User: What surface does this 88-residue minibinder cover on its target, a GTP-binding protein from Thermococci?

Target, possibly a single domain: MKRIKLGHHYYYVVTPDDLSTRKFRGKNIVLEGVVEDKPLVEFLPMELPSWRTTFKIHGFSVEFAGSPCVGKGDTVKVYGRFVGDGIIATAIETERAIFTTEE

Starting binder: GKEIINFGKKGRKKASKPIKKALKKIDGIDDLEEIKKAILEVIIENLELAEVIIQETLIELYKEGGLSKEEIQELHEELMDKLFELRQ

The two are predicted to dock like this:
């Protein structure tokens, strides 16, 4: 089972089919896909204001803490924790850049 | 290799000078179009950090008061659209 390192963490290289089982729930994974629709970019005006971006690849939701410049039709690799129906991303890799929240 | 754009503390530190520059340009301006233009001038000079500059400058503007959540959201959307166009 292949793992790759990005920053300080290792990620299982998975396909959409691998995620149809419970094997990878709670694990750090990397999944490649095409951004399905225009990402939703939200300003969260809490006590600590922040930005959140949400989109889908292969039907899985992706949530990223920040506002990366990604759009519908982009091919991306999403690095993050698999939570069953989605991915809590720590990084999004595009052709141009790697957007990361990791220190 | 690919450019790494950090949205955490490291990235905010790297973008601190352009963020300060943008906030200074905006000081005393209450017109949304002029605020957008001021931020755009800074991101054009700092394209590699543009996403971080936009989001952090708008966070600081929100904290200062005077702009609503909706106005901040609108400014962000317009600036990101411009950034996307610049990179095509």
């Amino acid at each position: 089972m292949k793992r790759i390192k990005l920053g300080h963490h290792y990620y299982y290289v998975v396909t959409p089919d691998d995620l149809s089982t419970r094997k990878f729930r709670g694990k750090n994974i990397v999944l490649e896909g095409v951004v399905e629709d225009k990402p939703l970019v939200e300003f969260l005006p809490m006590e600590l204001p922040s930005w959140r971006t949400t989109f889908k690849i292969h039907g899985f939701s992706v949530e990223f803490a920040g506002s990366p410049c990604v759009g519908k039709g982009d091919t991306v690799k999403v690095y993050g924790r698999f939570v069953g129906d989605g991915i809590i991303a720590t990084a999004i890799e595009t052709e141009r850049a790697i957007f990361t929240t990791e220190e | 290799g690919k450019e790494i754009i950090n949205f955490g503390k490291k990235g905010r530190k790297k973008a601190s000078k352009p963020i300060k520059k943008a906030l200074k340009k905006i000081d005393g301006i209450d017109d949304l179009e002029e605020i957008k233009k001021a931020i755009l001038e800074v991101i054009i000079e700092n394209l590699e950090l543009a996403e971080v500059i936009i989001q952090e400058t708008l966070i600081e503007l929100y904290k200062e008061g005077g702009l609503s959540k909706e106005e901040i959201q609108e400014l962000h959307e317009e600036l990101m659209d411009k950034l996307f166009e610049l990179r095509q």

Model: The binder's short strand pairs with the target strand at I98 and T100, and binder F7 rests among target F64, P68 and F99. Helices 3 and 4 cover target F43, W51 and neighbouring loops. All structures and binding effects here are computed, not measured.

User: What does E3M/F7Q/E51L do as a first step?

Model: It ranks worse, so the start remains the running best. Glutamine 7 hydrogen-bonds to the backbone of target S67 but loses the ring's contacts with P68 and F99. Leucine 51 also leaves those two and cannot form the salt bridge to target R96. Methionine 3 preserves the strand pairing. Lost packing and lost charge attraction may both contribute.

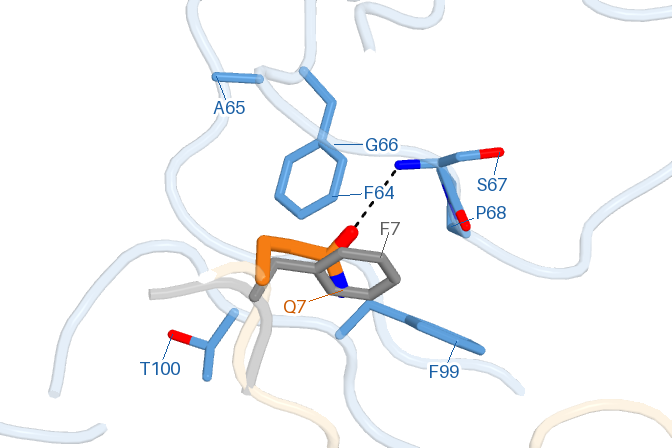
F7Q beside target F64, S67, P68 and F99, with the old side chain gray, the new one orange and target residues blue. Here and below, any dashes link polar atoms that lie close in one sampled model; some don't hold up in repeat predictions, and the text doesn't count them.

User: And F7M/I72E/R87Q?

Model: The modelled interaction gets weaker, and the mutations are dropped. Methionine 7 misses target G66 and P68, while glutamine 87 still touches target R96. In helix 4, glutamate 72 loses target W51 and puts a charge against F43, plausibly a poor match for an aromatic surface.

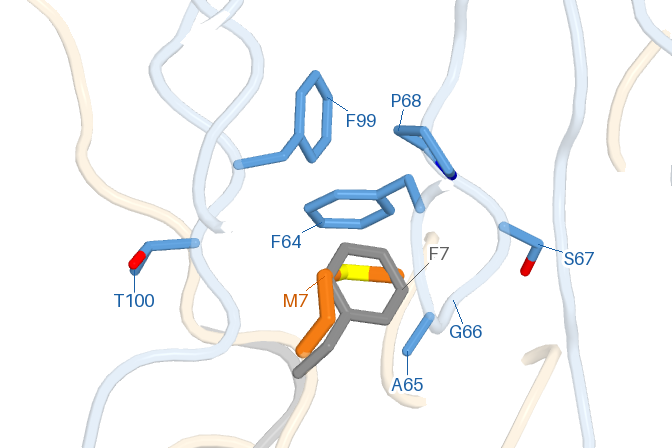
F7M among target F64, G66, P68 and F99.

User: What about I5V alone?

Model: It ranks better and becomes the running best. Valine, which suits strands as isoleucine does, keeps the backbone bonds to target I98 and T100 and the contact with F99, but leaves A97. Binder I4 now meets target I98, so the smaller side chain may let the strand settle differently.

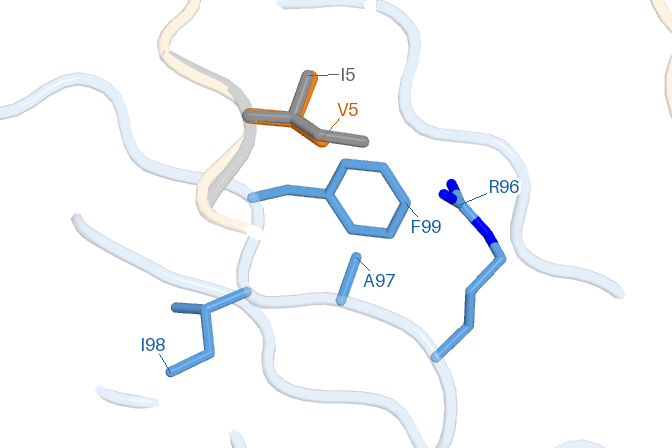
I5V opposite target A97, I98 and F99.

User: How does F7M/Q55Y/Y62L fare?

Model: It is predicted to bind far worse and is discarded. In helix 3, tyrosine 55 still touches target W51 but lacks the hydrogen bonds to W51 and S67. Leucine 62 no longer reaches target P45, nor methionine 7 target P68. This step cannot separate those losses.

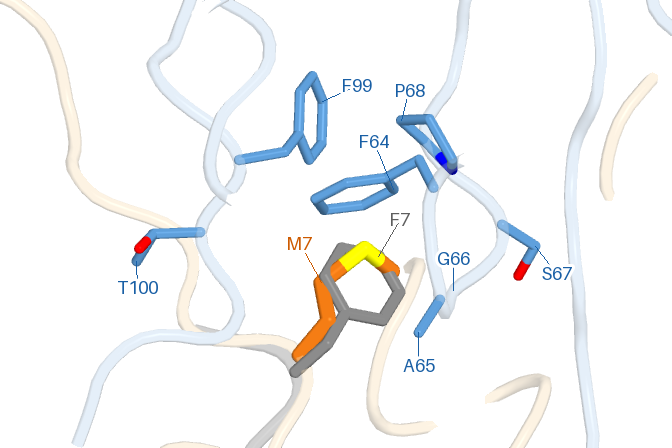
F7M near target F64, S67, P68 and F99.

User: What comes of G8S/E51S?

Model: The predicted effect is strongly negative, so neither is kept. Serine 8, in a loop, gains a hydrogen bond to target E103. Serine 51, short and neutral, loses the salt bridge to target R96 and only grazes C69 and F99. Both steps replacing E51 rank lower, suggesting its reach and charge matter, though neither isolates it.

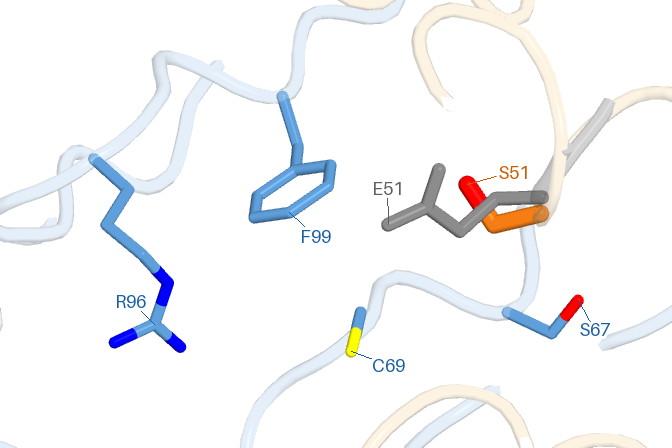
E51S with target S67, C69, R96 and F99.

User: And Y62H?

Model: It ranks about the same, and tyrosine stays. Histidine lies against target F43 and P45 as tyrosine does, so a smaller ring seems adequate.

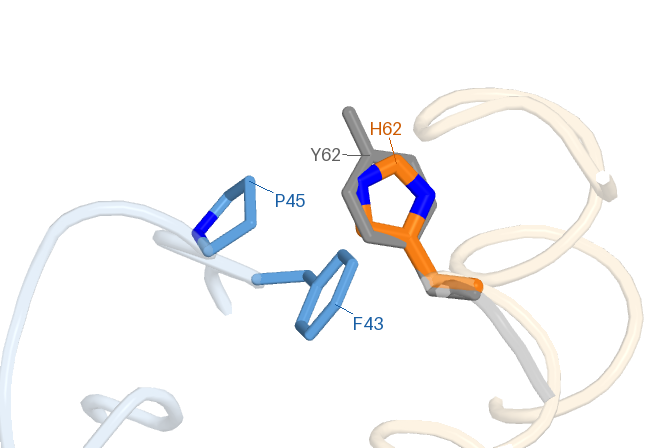
Y62H beside target F43 and P45.

User: What happens with V5I/R87K?

Model: The pair is inferior by the score and is set aside. Restoring isoleucine removes the contact between binder I4 and target I98, consistent with the earlier preference for valine. Lysine 87 hardly reaches target R96, which also loses its salt bridges to binder E3 and E51.

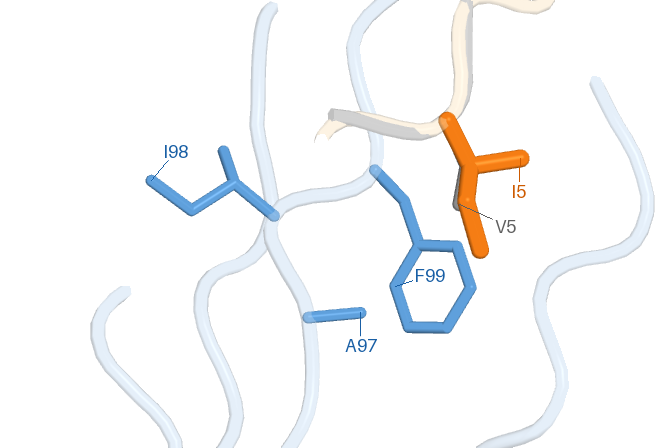
V5I opposite target A97, I98 and F99.

User: How about F7M/R87Q?

Model: Predicted binding is essentially unchanged, and the running best stands. Methionine retains target F64, S67 and F99 while giving up G66 and P68, and glutamine stays against target R96. This points to I72E as the likely liability in the second step, although that design also has I5.

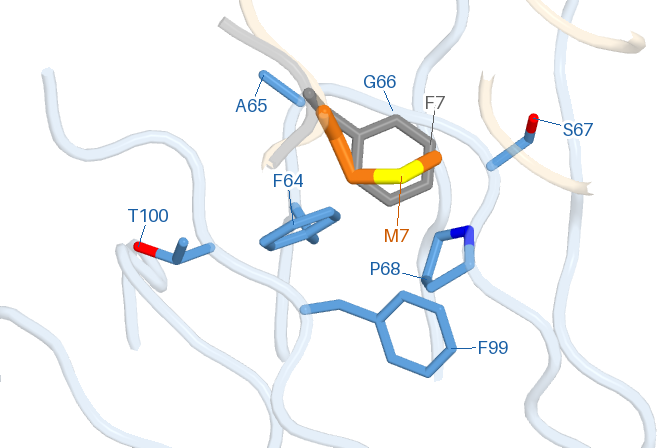
F7M with target F64, S67, P68 and F99.

User: What does E3V/A38I/Y62H give?

Model: It ranks roughly level, so nothing carries forward. Valine 3 gives up the salt bridge to target R96 but keeps its backbone bond to I98. Position 38, in helix 2, has no lasting target contact either way, and histidine 62 again preserves the ring contacts.

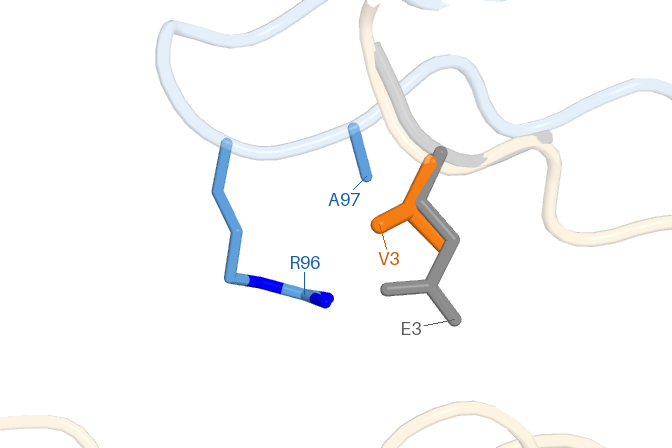
E3V near target R96 and A97.

User: And K9R/Q55A/Y62W?

Model: The modelled interaction gets stronger, and all three join the running best. Arginine 9, in helix 1, keeps the backbone bond to target E103. Alanine 55 holds on to target W51 while losing the hydrogen bonds to S67, which therefore seem dispensable. Tryptophan 62 meets target F43 and P45 as before. Its broader ring may cover them better, but the contacts do not settle the cause.

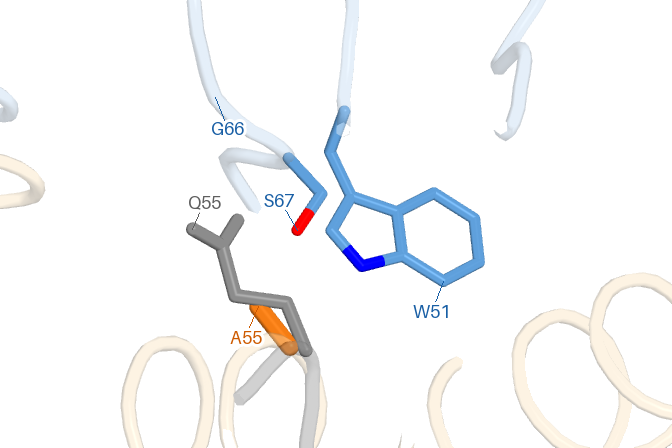
Q55A beside target W51, G66 and S67.

User: What about F7W?

Model: It ranks far worse, so phenylalanine stays. Tryptophan keeps the backbone bond to target T100 and touches G66 and S67, but loses F64, P68 and F99. The larger ring probably cannot fit that hydrophobic site.

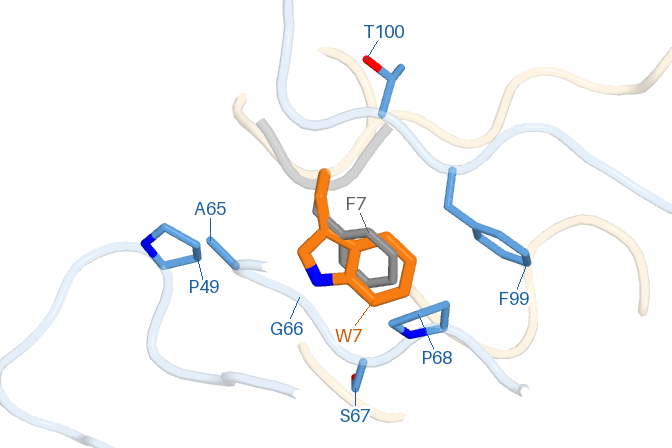
F7W with target G66, S67, P68 and F99.

User: How does E3V/D30K do?

Model: It is predicted to bind better and becomes the running best. Valine 3 trades the salt bridge with target R96 for a backbone hydrogen bond to it, extending the strand pairing. Loop position 30 has no persistent target contact before or after. Since E3V also appears in a neutral step, without that bond, neither mutation can take sole credit.

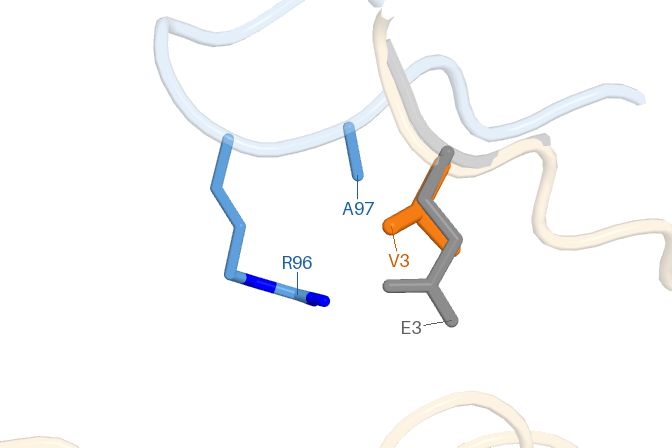
E3V alongside target R96 and A97.

User: What follows from E77W/F84Q?

Model: The predicted effect is neutral, and neither is adopted. Tryptophan 77 loses the salt bridge to target K38, and glutamine 84 leaves target C69. These helix 4 contacts appear to contribute little.

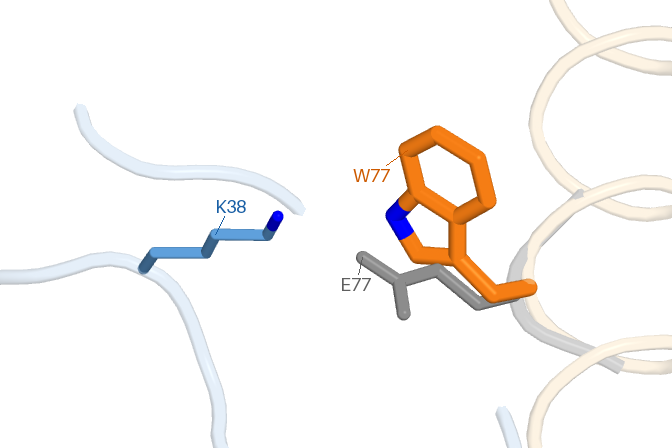
E77W beside target K38.

User: And F84N by itself?

Model: It ranks about the same, leaving F84 in place. The small polar asparagine only brushes target C69, further evidence that a ring is optional here.

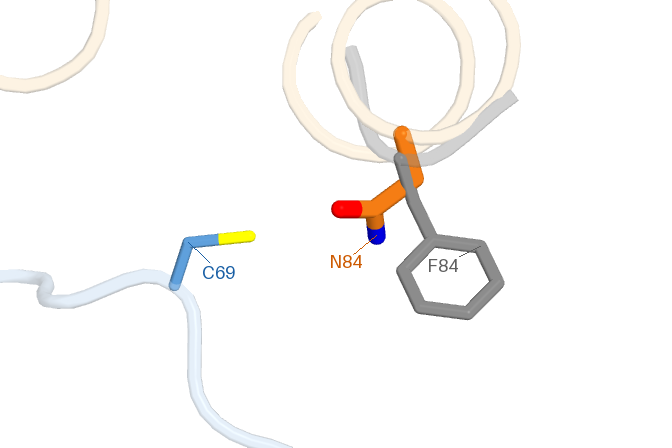
F84N beside target C69.

User: What does K2R/I4V/I72K do?

Model: The modelled interaction gets much weaker, so the running best holds. Arginine 2 reproduces lysine's contacts, but valine 4 largely loses target I98. Lysine 72 loses target W51, while nearby binder K69 leaves target P45 and binder Q73 loses its bond to target V41. Either charge at 72 now accompanies a worse result, suggesting a need for a hydrophobic residue, though I4V may contribute.

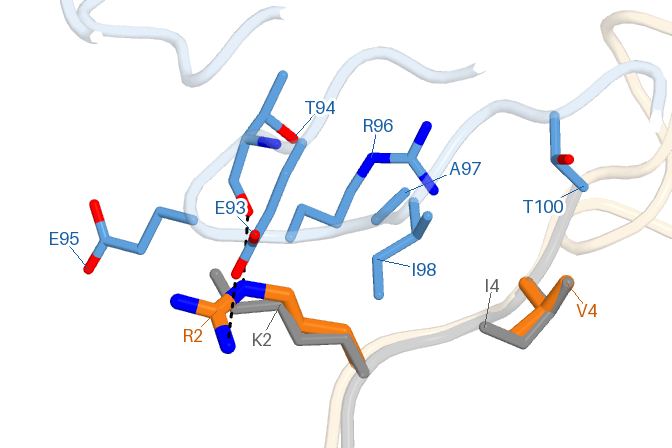
K2R/I4V along target E93, E95, R96, I98 and T100.

User: How about N6Y/K10Y?

Model: The two designs are comparable by the score, and the pair is not kept. Tyrosine 6 lies against target T100, E102 and E103, and tyrosine 10 against E103. Hydrogen bonds to target R96, E102 and E103 disappear, so new packing may offset lost polar contacts.

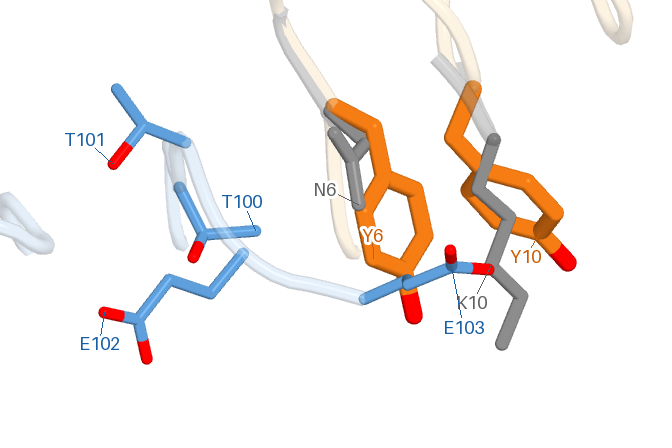
N6Y/K10Y near target T100, T101, E102 and E103.

User: And K2A?

Model: Predicted binding hardly changes, and lysine stays. Alanine touches only target A97, giving up the salt bridge to E93, the hydrogen bond to T94 and the surrounding packing. Exposed polar contacts often add little because water competes for them, which may apply here.

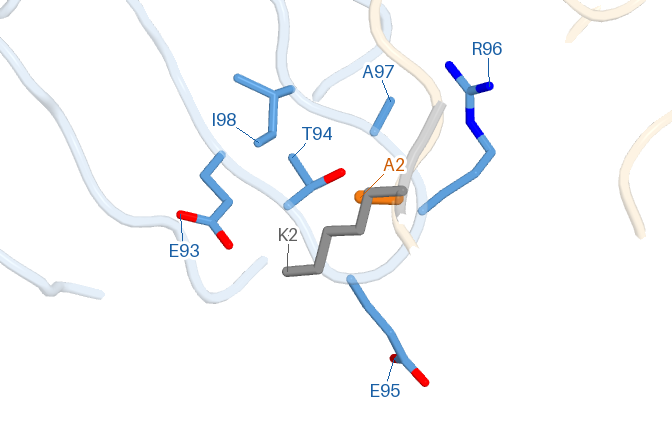
K2A beside target E93, T94, E95 and A97.

User: What comes of A55G/L58P/E77D?

Model: It ranks about level and is not carried forward. Glycine 55 and proline 58 give up most of their packing against target W51, and aspartate 77 loses the salt bridge to target K38. New contacts, including binder I59 with target S50 and binder M80 with target S67, may compensate. Glycine and proline usually destabilize helices, so this tolerance deserves caution.

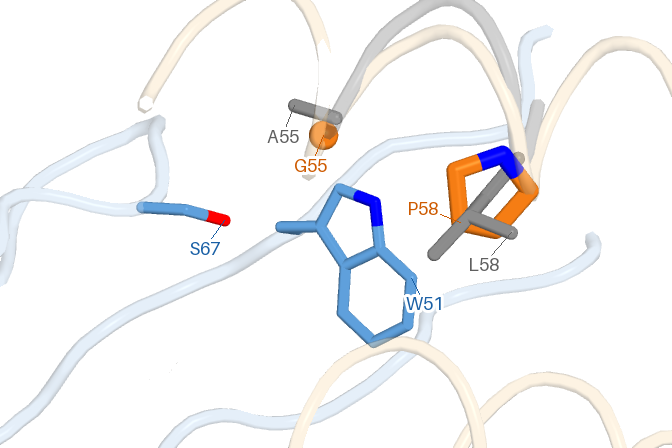
A55G/L58P near target W51 and S67.

User: Which design is best overall?

Model: The one carrying E3V/I5V/K9R/D30K/Q55A/Y62W. It ranks far better than the start, and its interface is predicted with confidence.

Final binder: GKVIVNFGRKGRKKASKPIKKALKKIDGIKDLEEIKKAILEVIIENLELAEVIIAETLIELWKEGGLSKEEIQELHEELMDKLFELRQ

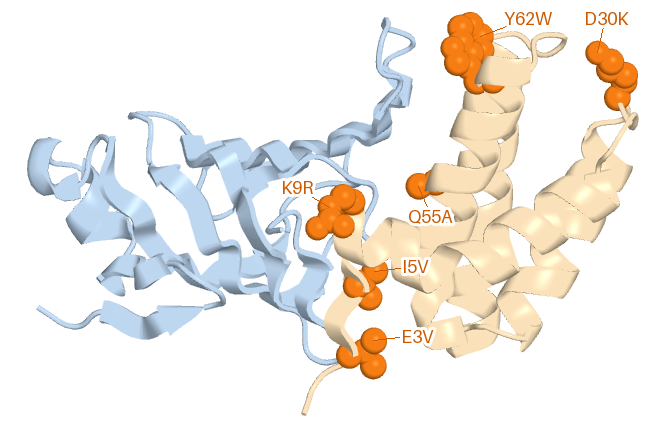
The final complex, with the target pale blue, the binder pale orange and side chains that differ from the start as orange spheres.

User: What does this target want from a binder?

Model: The predictions favor a strand paired with the backbone of target R96, I98 and T100. On the binder, valine is preferred to isoleucine at 5, with less direct support for V3 and I4. Position 7 suits phenylalanine against target F64, P68 and F99, and methionine is tolerated alongside R87Q.

On the helices, combined mutations suggest glutamate at 51 to pair with target R96, a ring at 62 over target F43 and P45, and a hydrophobic residue at 72 against target F43 and W51. The best design pairs a small alanine at 55 with tryptophan at 62. Binder positions 2, 77 and 84 appear permissive.

The clearest thing to avoid is tryptophan at 7. Less directly, the predictions also disfavor a charge at 72 and the loss of glutamate at 51.